Nanobody designs against a HigB family toxin

A phenylalanine on a beta strand, with valines and an isoleucine for neighbours, marks this site on the target, a type II toxin-antitoxin HigB family toxin from Cyanophyceae. The binder is a nanobody. All structures and binding effects here are computed, and none is measured.

Target sequence: MHLISICNLREDAAKYPDLKKEIEDWHITVKKAEWQNLEDVRKISRDAEAVGNFTVFNIKGNDYPLIVGINYETKEVHYKYLLTYAEYNK

Starting nanobody: QVQLQESGGGLVMTGGSLRLSCAVSGRLFFLLDIAWFRQAPGKEREFVSGMRVRDGSTYSADSVKDRFTISRDKTKNTVYLQMNSLKPEDTAVYYCAAKLFVADGPIEDPSGYHYWGQGTQVTVSS

The predicted pose of the binder on its target:
Amino acid sequence: MHLISICNLREDAAKYPDLKKEIEDWHITVKKAEWQNLEDVRKISRDAEAVGNFTVFNIKGNDYPLIVGINYETKEVHYKYLLTYAEYNK
Amino acid sequence: QVQLQESGGGLVMTGGSLRLSCAVSGRLFFLLDIAWFRQAPGKEREFVSGMRVRDGSTYSADSVKDRFTISRDKTKNTVYLQMNSLKPEDTAVYYCAAKLFVADGPIEDPSGYHYWGQGTQVTVSS
Repeated sequence: MHLISICNLREDAAKYPDLKKEIEDWHITVKKAEWQNLEDVRKISRDAEAVGNFTVFNIKGNDYPLIVGINYETKEVHYKYLLTYAEYNK
Repeated sequence: QVQLQESGGGLVMTGGSLRLSCAVSGRLFFLLDIAWFRQAPGKEREFVSGMRVRDGSTYSADSVKDRFTISRDKTKNTVYLQMNSLKPEDTAVYYCAAKLFVADGPIEDPSGYHYWGQGTQVTVSS
């Protein structure tokens, strides 16, 4: 799969010092993946969840929701949002 | 998987109050926009009130904004609709609905919502 907007993802991840390695590991997973559907995604990321046209990954356990759009036909993953549950609890 | 369960409907007299609850299962609660829609017999489904759970921003239809208040309980993953000064015109089936907050489209547009509750009947008598 080809990850679109990786520069934006890296910039957003830099706000969280402990997150850089986890995001780069996830990016390697995406580059190696040949996902055709959500079932393929869930074989690697069991907690991945589809909501409409978006897919939500949980990075570093349940600490960082990562929201992407996946185009299975073009083999593209579009970065949309990186969040933290810590901001939710404020 | 996101699932929605409404409760709190019933029969109430004109001028009375009800509180509807929308319990949300799953881990995605804080990523959702949650809205109440209602449908009276022979009418189209209409927007009542909605919330962006992440920041607590609220939006209400003009017809109810002075009488209805939407709120959340983050510890119970629940959104509430407090309905005060009820009128016979408020009689409808009330649905809660959810979408991911990043989804395009206005919060009042029902076509943008991917998860729906079963509905709860509210009946306002004279």

Residues are numbered sequentially along each chain, not by an antibody scheme. Every swap is made in the binder and judged against the current lead, which at first is the starting nanobody.

1. Are Phe30Ala and Leu100Met together predicted to weaken the interaction with the target? No, the modelled interaction tightens. In CDR1, Ala30 stays against the target's Tyr85 and Tyr88 but cannot reach Pro65 as phenylalanine did. In CDR3, Met100 keeps leucine's contacts with the target's Val51, Phe54 and Ile67 and gives up Val56. The binder's Leu28 and Arg54 newly meet the target's Val51 and Leu83, respectively. A smaller residue and a more flexible one may let the loops settle, though neither can be credited alone. This design becomes the current lead.

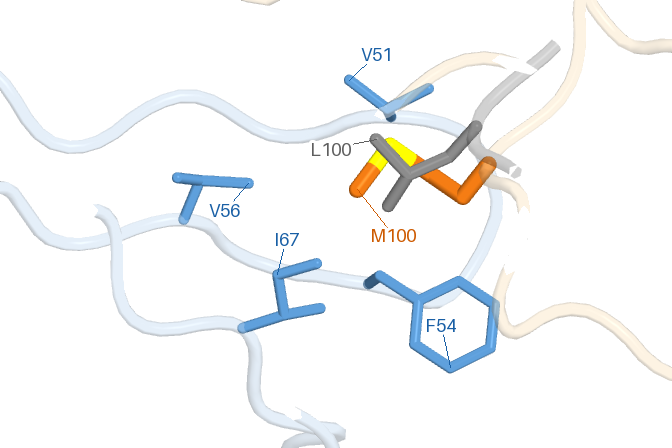
Leu100Met beside the target's Val51, Phe54, Val56 and Ile67, with the old side chain gray, the new one orange and target residues blue. Throughout, dashed lines are the polar contacts of just the one model drawn; the text counts only contacts that most of the models share.

2. What is the call on Leu28Glu: keep, cut or indifferent? Cut; predicted binding worsens. This CDR1 leucine lies against the target's Glu49, Val51 and Val56. Glutamate loses Val56 and brings its negative charge close to that of Glu49, so repulsion and poorer hydrophobic cover are the likely costs.

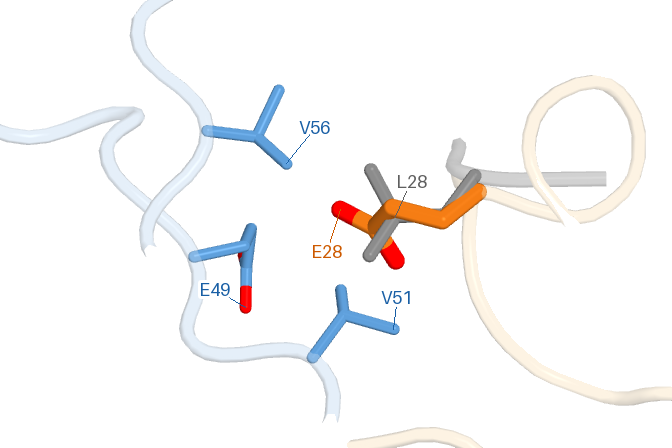
Leu28Glu with the target's Glu49, Val51 and Val56.

3. Does Tyr115Trp give the target a stronger predicted partner than the current lead? No, a weaker one. Tyr115, in CDR3, rests on the target's Val51 and hydrogen bonds to the backbone of Ala50. Tryptophan keeps only the Val51 contact, suggesting that its larger ring adds nothing to offset the lost bond.

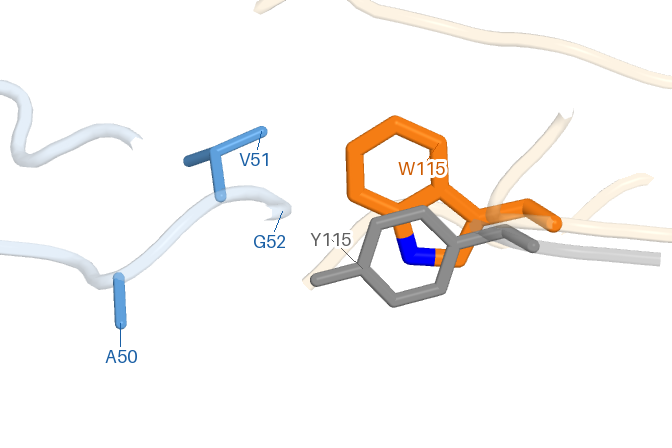
Tyr115Trp with the target's Ala50, Val51 and Gly52.

4. Is the Ala30Trp design likely to gain or lose affinity? It is predicted to lose affinity. Tryptophan retains the target's Tyr85 and Tyr88 and extends to Pro65, Leu83 and Thr84, but the binder's Val102 comes away from the target's Ile67. The bulky ring may gain its contacts by unsettling the fit of CDR3 on the sheet.

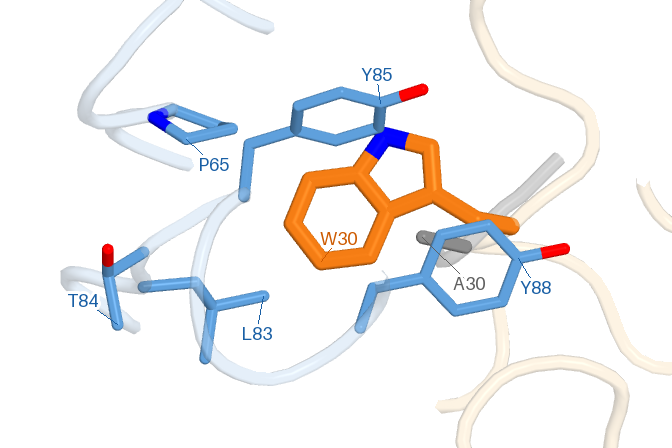
Ala30Trp with the target's Pro65, Leu83, Thr84, Tyr85 and Tyr88.

5. Would Leu31Met hurt how this binder sticks to the target? No, it is predicted to help. Leucine at this CDR1 position touches the target's Val56, Ile67 and Leu83, and methionine trades Leu83 for Pro65. Its unbranched, flexible chain probably follows this hydrophobic surface more closely. Met31 is carried forward in the current lead.

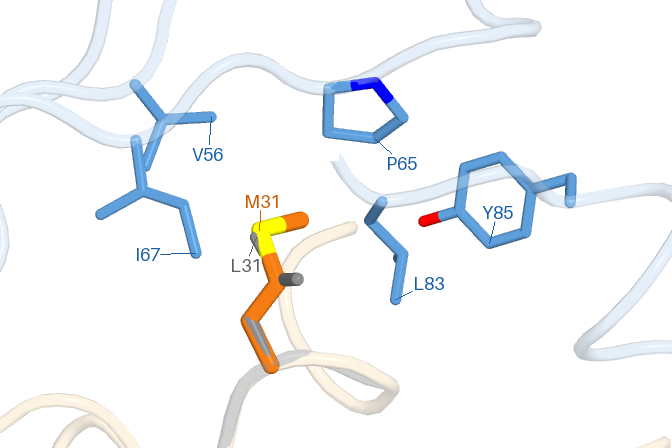
Leu31Met with the target's Val56, Pro65, Ile67, Leu83 and Tyr85.

6. Is a design with Ala30His and Met31Leu expected to bind more tightly than the current lead? No; predicted binding is far weaker. His30 meets the same target tyrosines as alanine, while Leu31 loses Pro65. The binder's Arg27 also loses its hydrogen bonds to the target's Asn58 and Tyr85, and a new salt bridge from the binder's Arg54 to the target's Glu87 does not rescue the design. Undoing the helpful methionine probably contributes, but histidine's share cannot be separated.

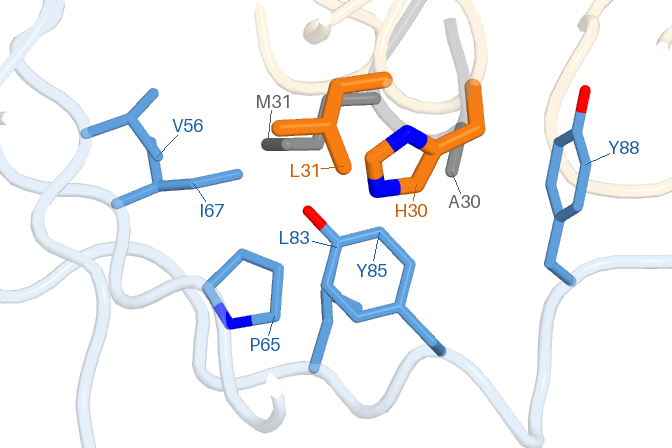
Ala30His and Met31Leu with the target's Val56, Pro65, Ile67, Leu83, Tyr85 and Tyr88.

7. Does Phe29His weaken the modelled interaction? Yes, and by a large margin. Phe29, in CDR1, only grazes the target's Tyr88, and histidine makes fuller contact with it. However, the binder's framework Lys74 loses its hydrogen bond to the Tyr88 backbone, and Val102 leaves the target's Lys80. The phenylalanine may support the loop's shape, although the contacts alone do not explain so large a drop.

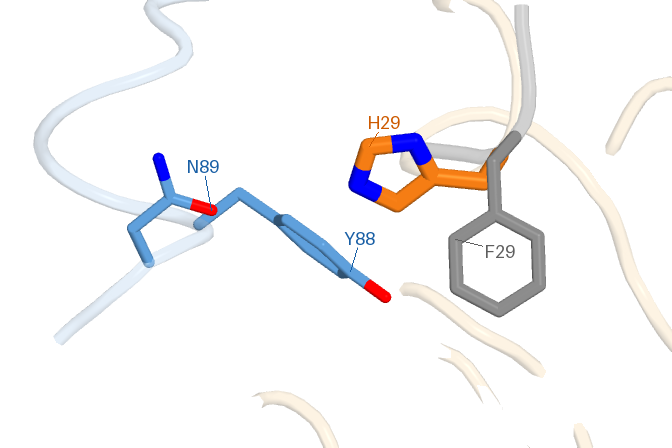
Phe29His with the target's Tyr88 and Asn89.

8. Should Val53Ala be kept or cut, or does it make no difference? Cut; computed binding worsens. Valine in CDR2 leans on the target's Tyr88, which the shorter alanine hardly reaches. The binder's Arg54 also leaves the target's Leu83, and Arg27 loses its bond to the target's Asn58. Valine's bulk may help position the surrounding loops.

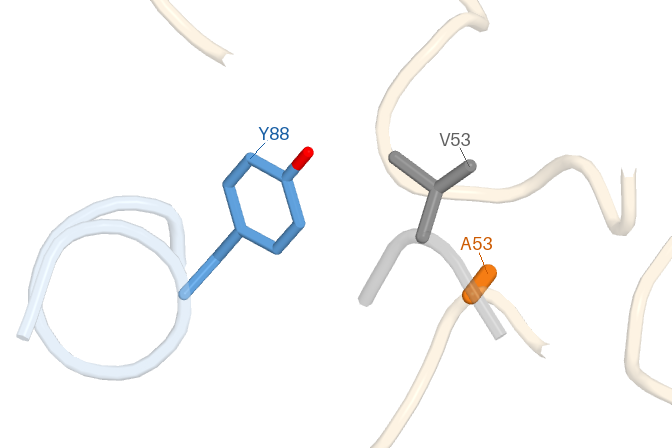
Val53Ala with the target's Tyr88.

9. Do Arg27Gly and Ala103Val give the target a stronger partner? No, a far weaker one by prediction, with no reliable placement of the binder. In the current lead, CDR1's Arg27 forms a salt bridge with the target's Glu49 and hydrogen bonds to Asn58 and the Asp47 backbone, while its own backbone bonds to Tyr85. Ala103, in CDR3, touches the target's Phe54. Glycine removes the charged side chain and valine could crowd Phe54, so either swap might be responsible.

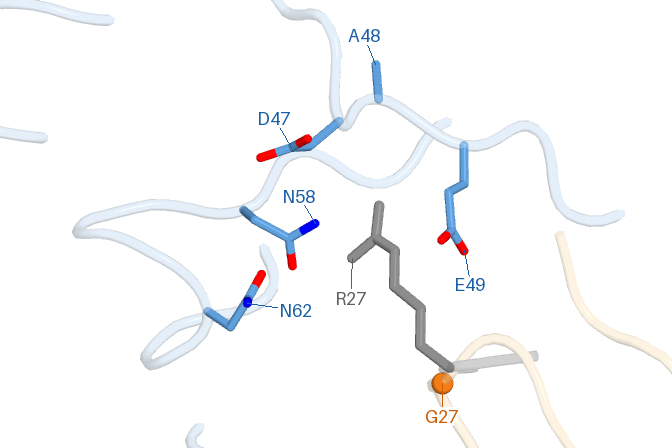
Arg27Gly with the target's Asp47, Ala48, Glu49, Asn58 and Asn62.

10. Is Arg54Leu likely to raise or lower affinity? It is predicted to raise it. The binder's Arg54, in CDR2, lies along the target's Tyr81 and Leu83 and hydrogen bonds to Tyr81. Leucine gives up the bond but stays against both residues, and the binder's Ala30 slips off the target's Tyr85. This largely nonpolar patch appears to prefer a hydrocarbon side chain to a charged one that must shed water. Leu54 joins the current lead.

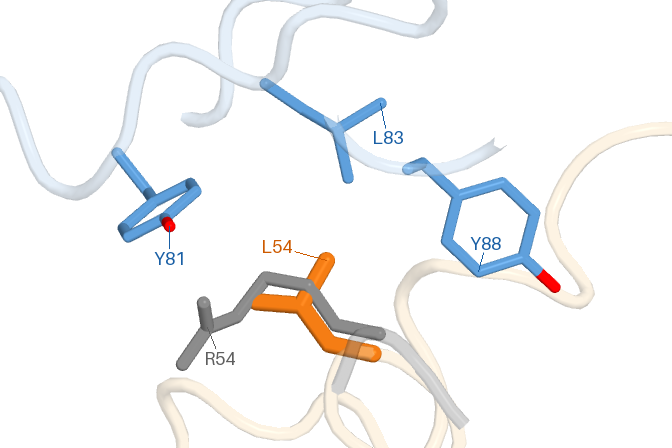
Arg54Leu with the target's Tyr81, Leu83 and Tyr88.

11. Would Met31Leu with Leu54Ile hurt binding? Yes, the pair is predicted to hurt. Leu31 exchanges the target's Pro65 for Leu83, and Ile54 exchanges Tyr81 for Tyr88. The binder's Phe101 also loses the target's Ile67. Both swaps remain hydrophobic, so shape is the probable issue, but isoleucine's effect is entangled with the return to the less favored Leu31.

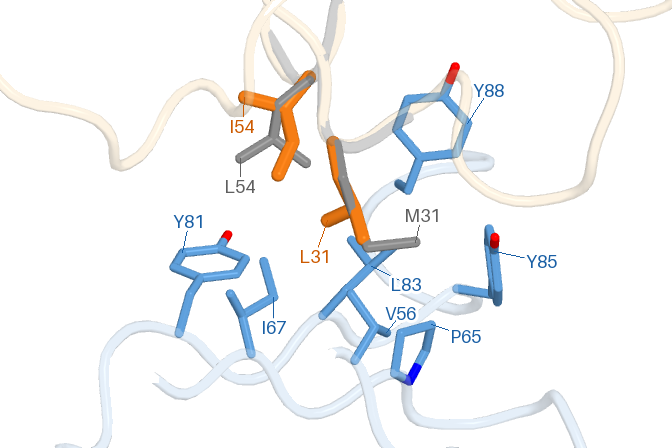
Met31Leu and Leu54Ile with the target's Val56, Pro65, Ile67, Tyr81, Leu83, Tyr85 and Tyr88.

12. With Arg27Tyr and Phe101Trp, does the modelled binder hold on more tightly than the current lead? No; predicted binding is much weaker. Tyr27 preserves the hydrogen bonds to the target's Asn58 and Tyr85 and touches Pro65, but loses the Glu49 salt bridge and the Asp47 backbone bond. In CDR3, Trp101 keeps the target's Tyr81 and loses Ile67. Removing a positive charge beside acidic residues and enlarging a ring on the sheet are both plausible causes.

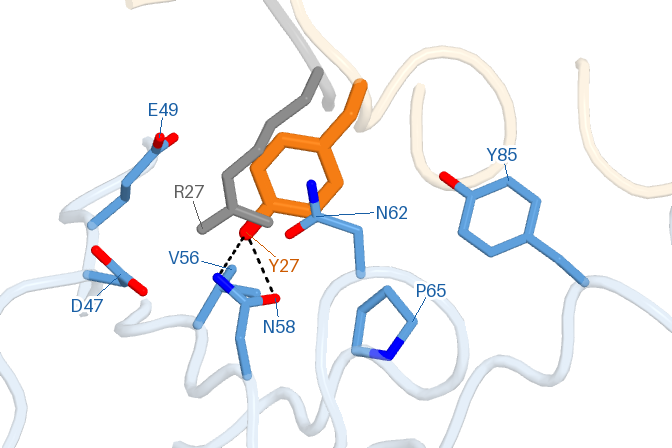
Arg27Tyr with the target's Asp47, Glu49, Val56, Asn58, Asn62, Pro65 and Tyr85.

13. Does Val102Leu weaken the interaction? No, the predicted interaction is essentially unaffected. Valine in CDR3 touches the target's Phe54, Ile67 and Lys80. Leucine drops Lys80, and the binder's Ala103 comes off the target's Phe54. Leucine's continued hydrophobic contact with Phe54 and Ile67 seems sufficient. The current lead retains valine.

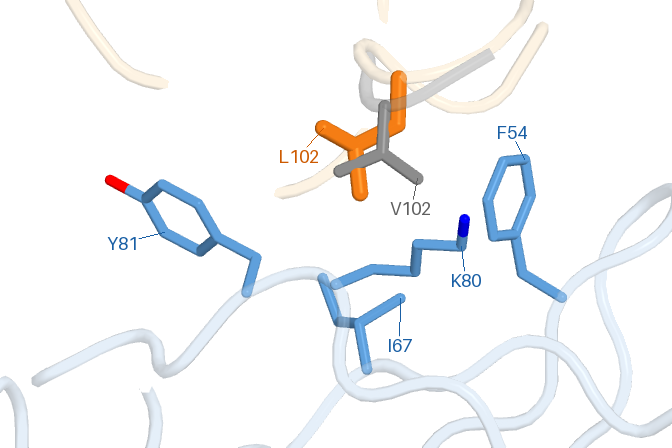
Val102Leu with the target's Phe54, Ile67, Lys80 and Tyr81.

14. What about Val53Trp with Val102Tyr: keep, cut or indifferent? Cut; predicted binding worsens sharply, and the binder finds no trustworthy position. In the current lead, Val53 only skims the target's Tyr88, while Val102 sits against Phe54, Ile67 and Lys80. Large rings may not fit where these compact valines do, but there are no dependable new contacts to show which swap is at fault.

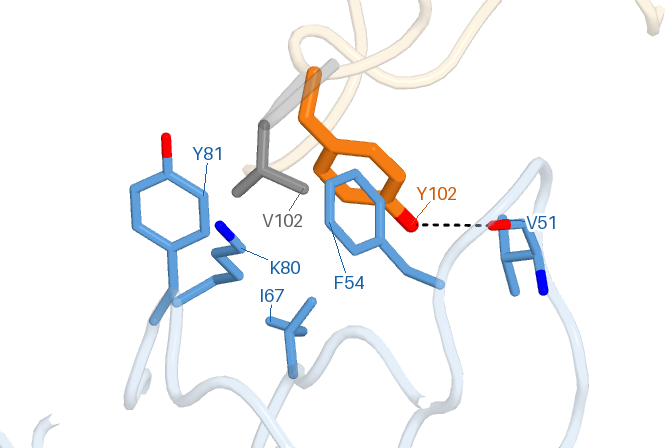
Val102Tyr with the target's Val51, Phe54, Ile67, Lys80 and Tyr81.

15. Does Val102Pro offer the target a stronger partner than the current lead? No, a much weaker one is predicted. Proline holds the target's Phe54 but loses Ile67 and Lys80. Contacts shift in CDR1 too, where Met31 leaves the target's Val56 and Pro65. Since leucine is tolerated without Lys80, the likelier causes are the loss of Ile67 and proline's constraint on the loop backbone.

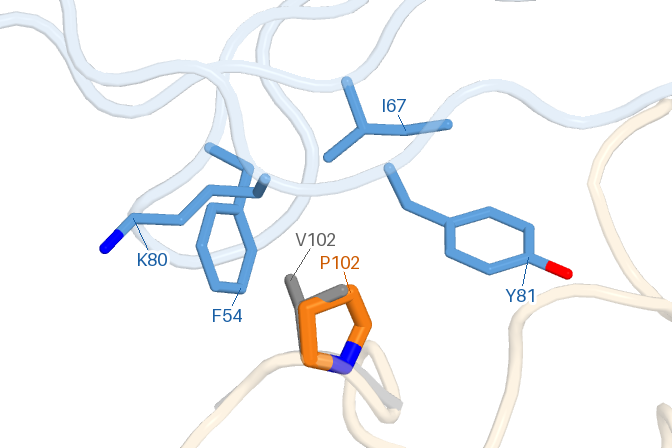
Val102Pro with the target's Phe54, Ile67, Lys80 and Tyr81.

16. Is a design with Leu54Glu and Tyr115Leu likely to gain or lose affinity? It is predicted to lose a great deal. The binder's Glu54 abandons the target's Tyr81 and Leu83 and just brushes Glu87, another acid. Leu115 touches the target's Val51, as tyrosine does. The binder's Ala30 loses the target's Tyr88, and Lys74 loses its bond to that residue's backbone. A charge ill suited to the nonpolar patch is a reasonable explanation, though Leu115 may contribute.

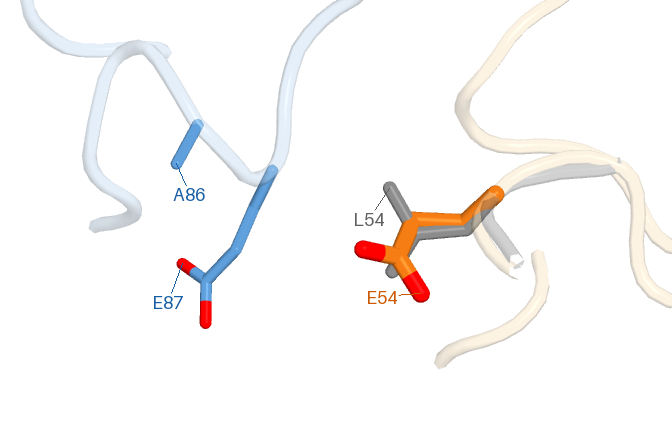
Leu54Glu, with the old binder laid onto the new pose, near the target's Ala86 and Glu87.

The best design overall is design 10, which carries Phe30Ala, Leu31Met, Arg54Leu and Leu100Met. It is predicted to bind far better than the starting nanobody, and its interface is modelled with confidence.

Final nanobody: QVQLQESGGGLVMTGGSLRLSCAVSGRLFAMLDIAWFRQAPGKEREFVSGMRVLDGSTYSADSVKDRFTISRDKTKNTVYLQMNSLKPEDTAVYYCAAKMFVADGPIEDPSGYHYWGQGTQVTVSS

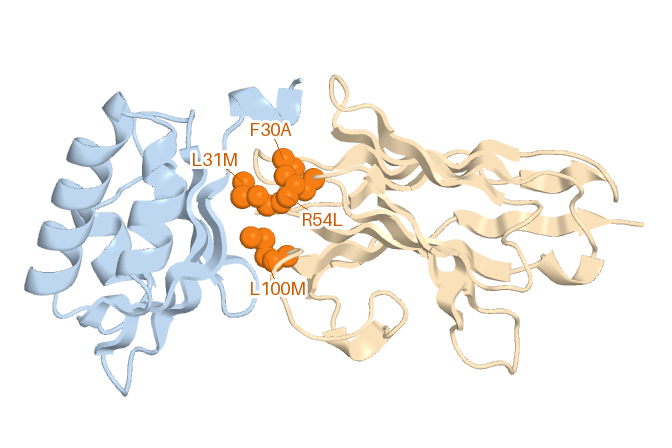
The whole final complex, with the target pale blue, the binder pale orange and the side chains that differ from the start as orange spheres.

What does this target want from a binder? The predictions favor well-fitted hydrophobic cover of its sheet. The binder's Leu28, Met31, Met100, Phe101 and Val102 together cover the target's Val51, Phe54, Val56, Pro65, Ile67 and Tyr81. Methionine is preferred to leucine at binder position 31, and valine or leucine serves at 102. At binder position 54, leucine suits the target's Tyr81 and Leu83 better than arginine does.

Around that core, the predictions favor keeping the binder's Arg27 by the target's Asp47, Glu49 and Asn58, although it is never swapped alone. They also favor the binder's Tyr115 over the target's Val51, and Phe29, a small Ala30 and Val53 near the target's Tyr88, where the binder's Lys74 supplies a hydrogen bond.

They argue against glutamate at binder position 28, histidine at 29, tryptophan at 30 or 115, alanine at 53 and proline at 102. Paired swaps also cast doubt on an acid at 54 and on larger rings at 53, 101 and 102. On this surface, touching more residues does not by itself improve predicted binding.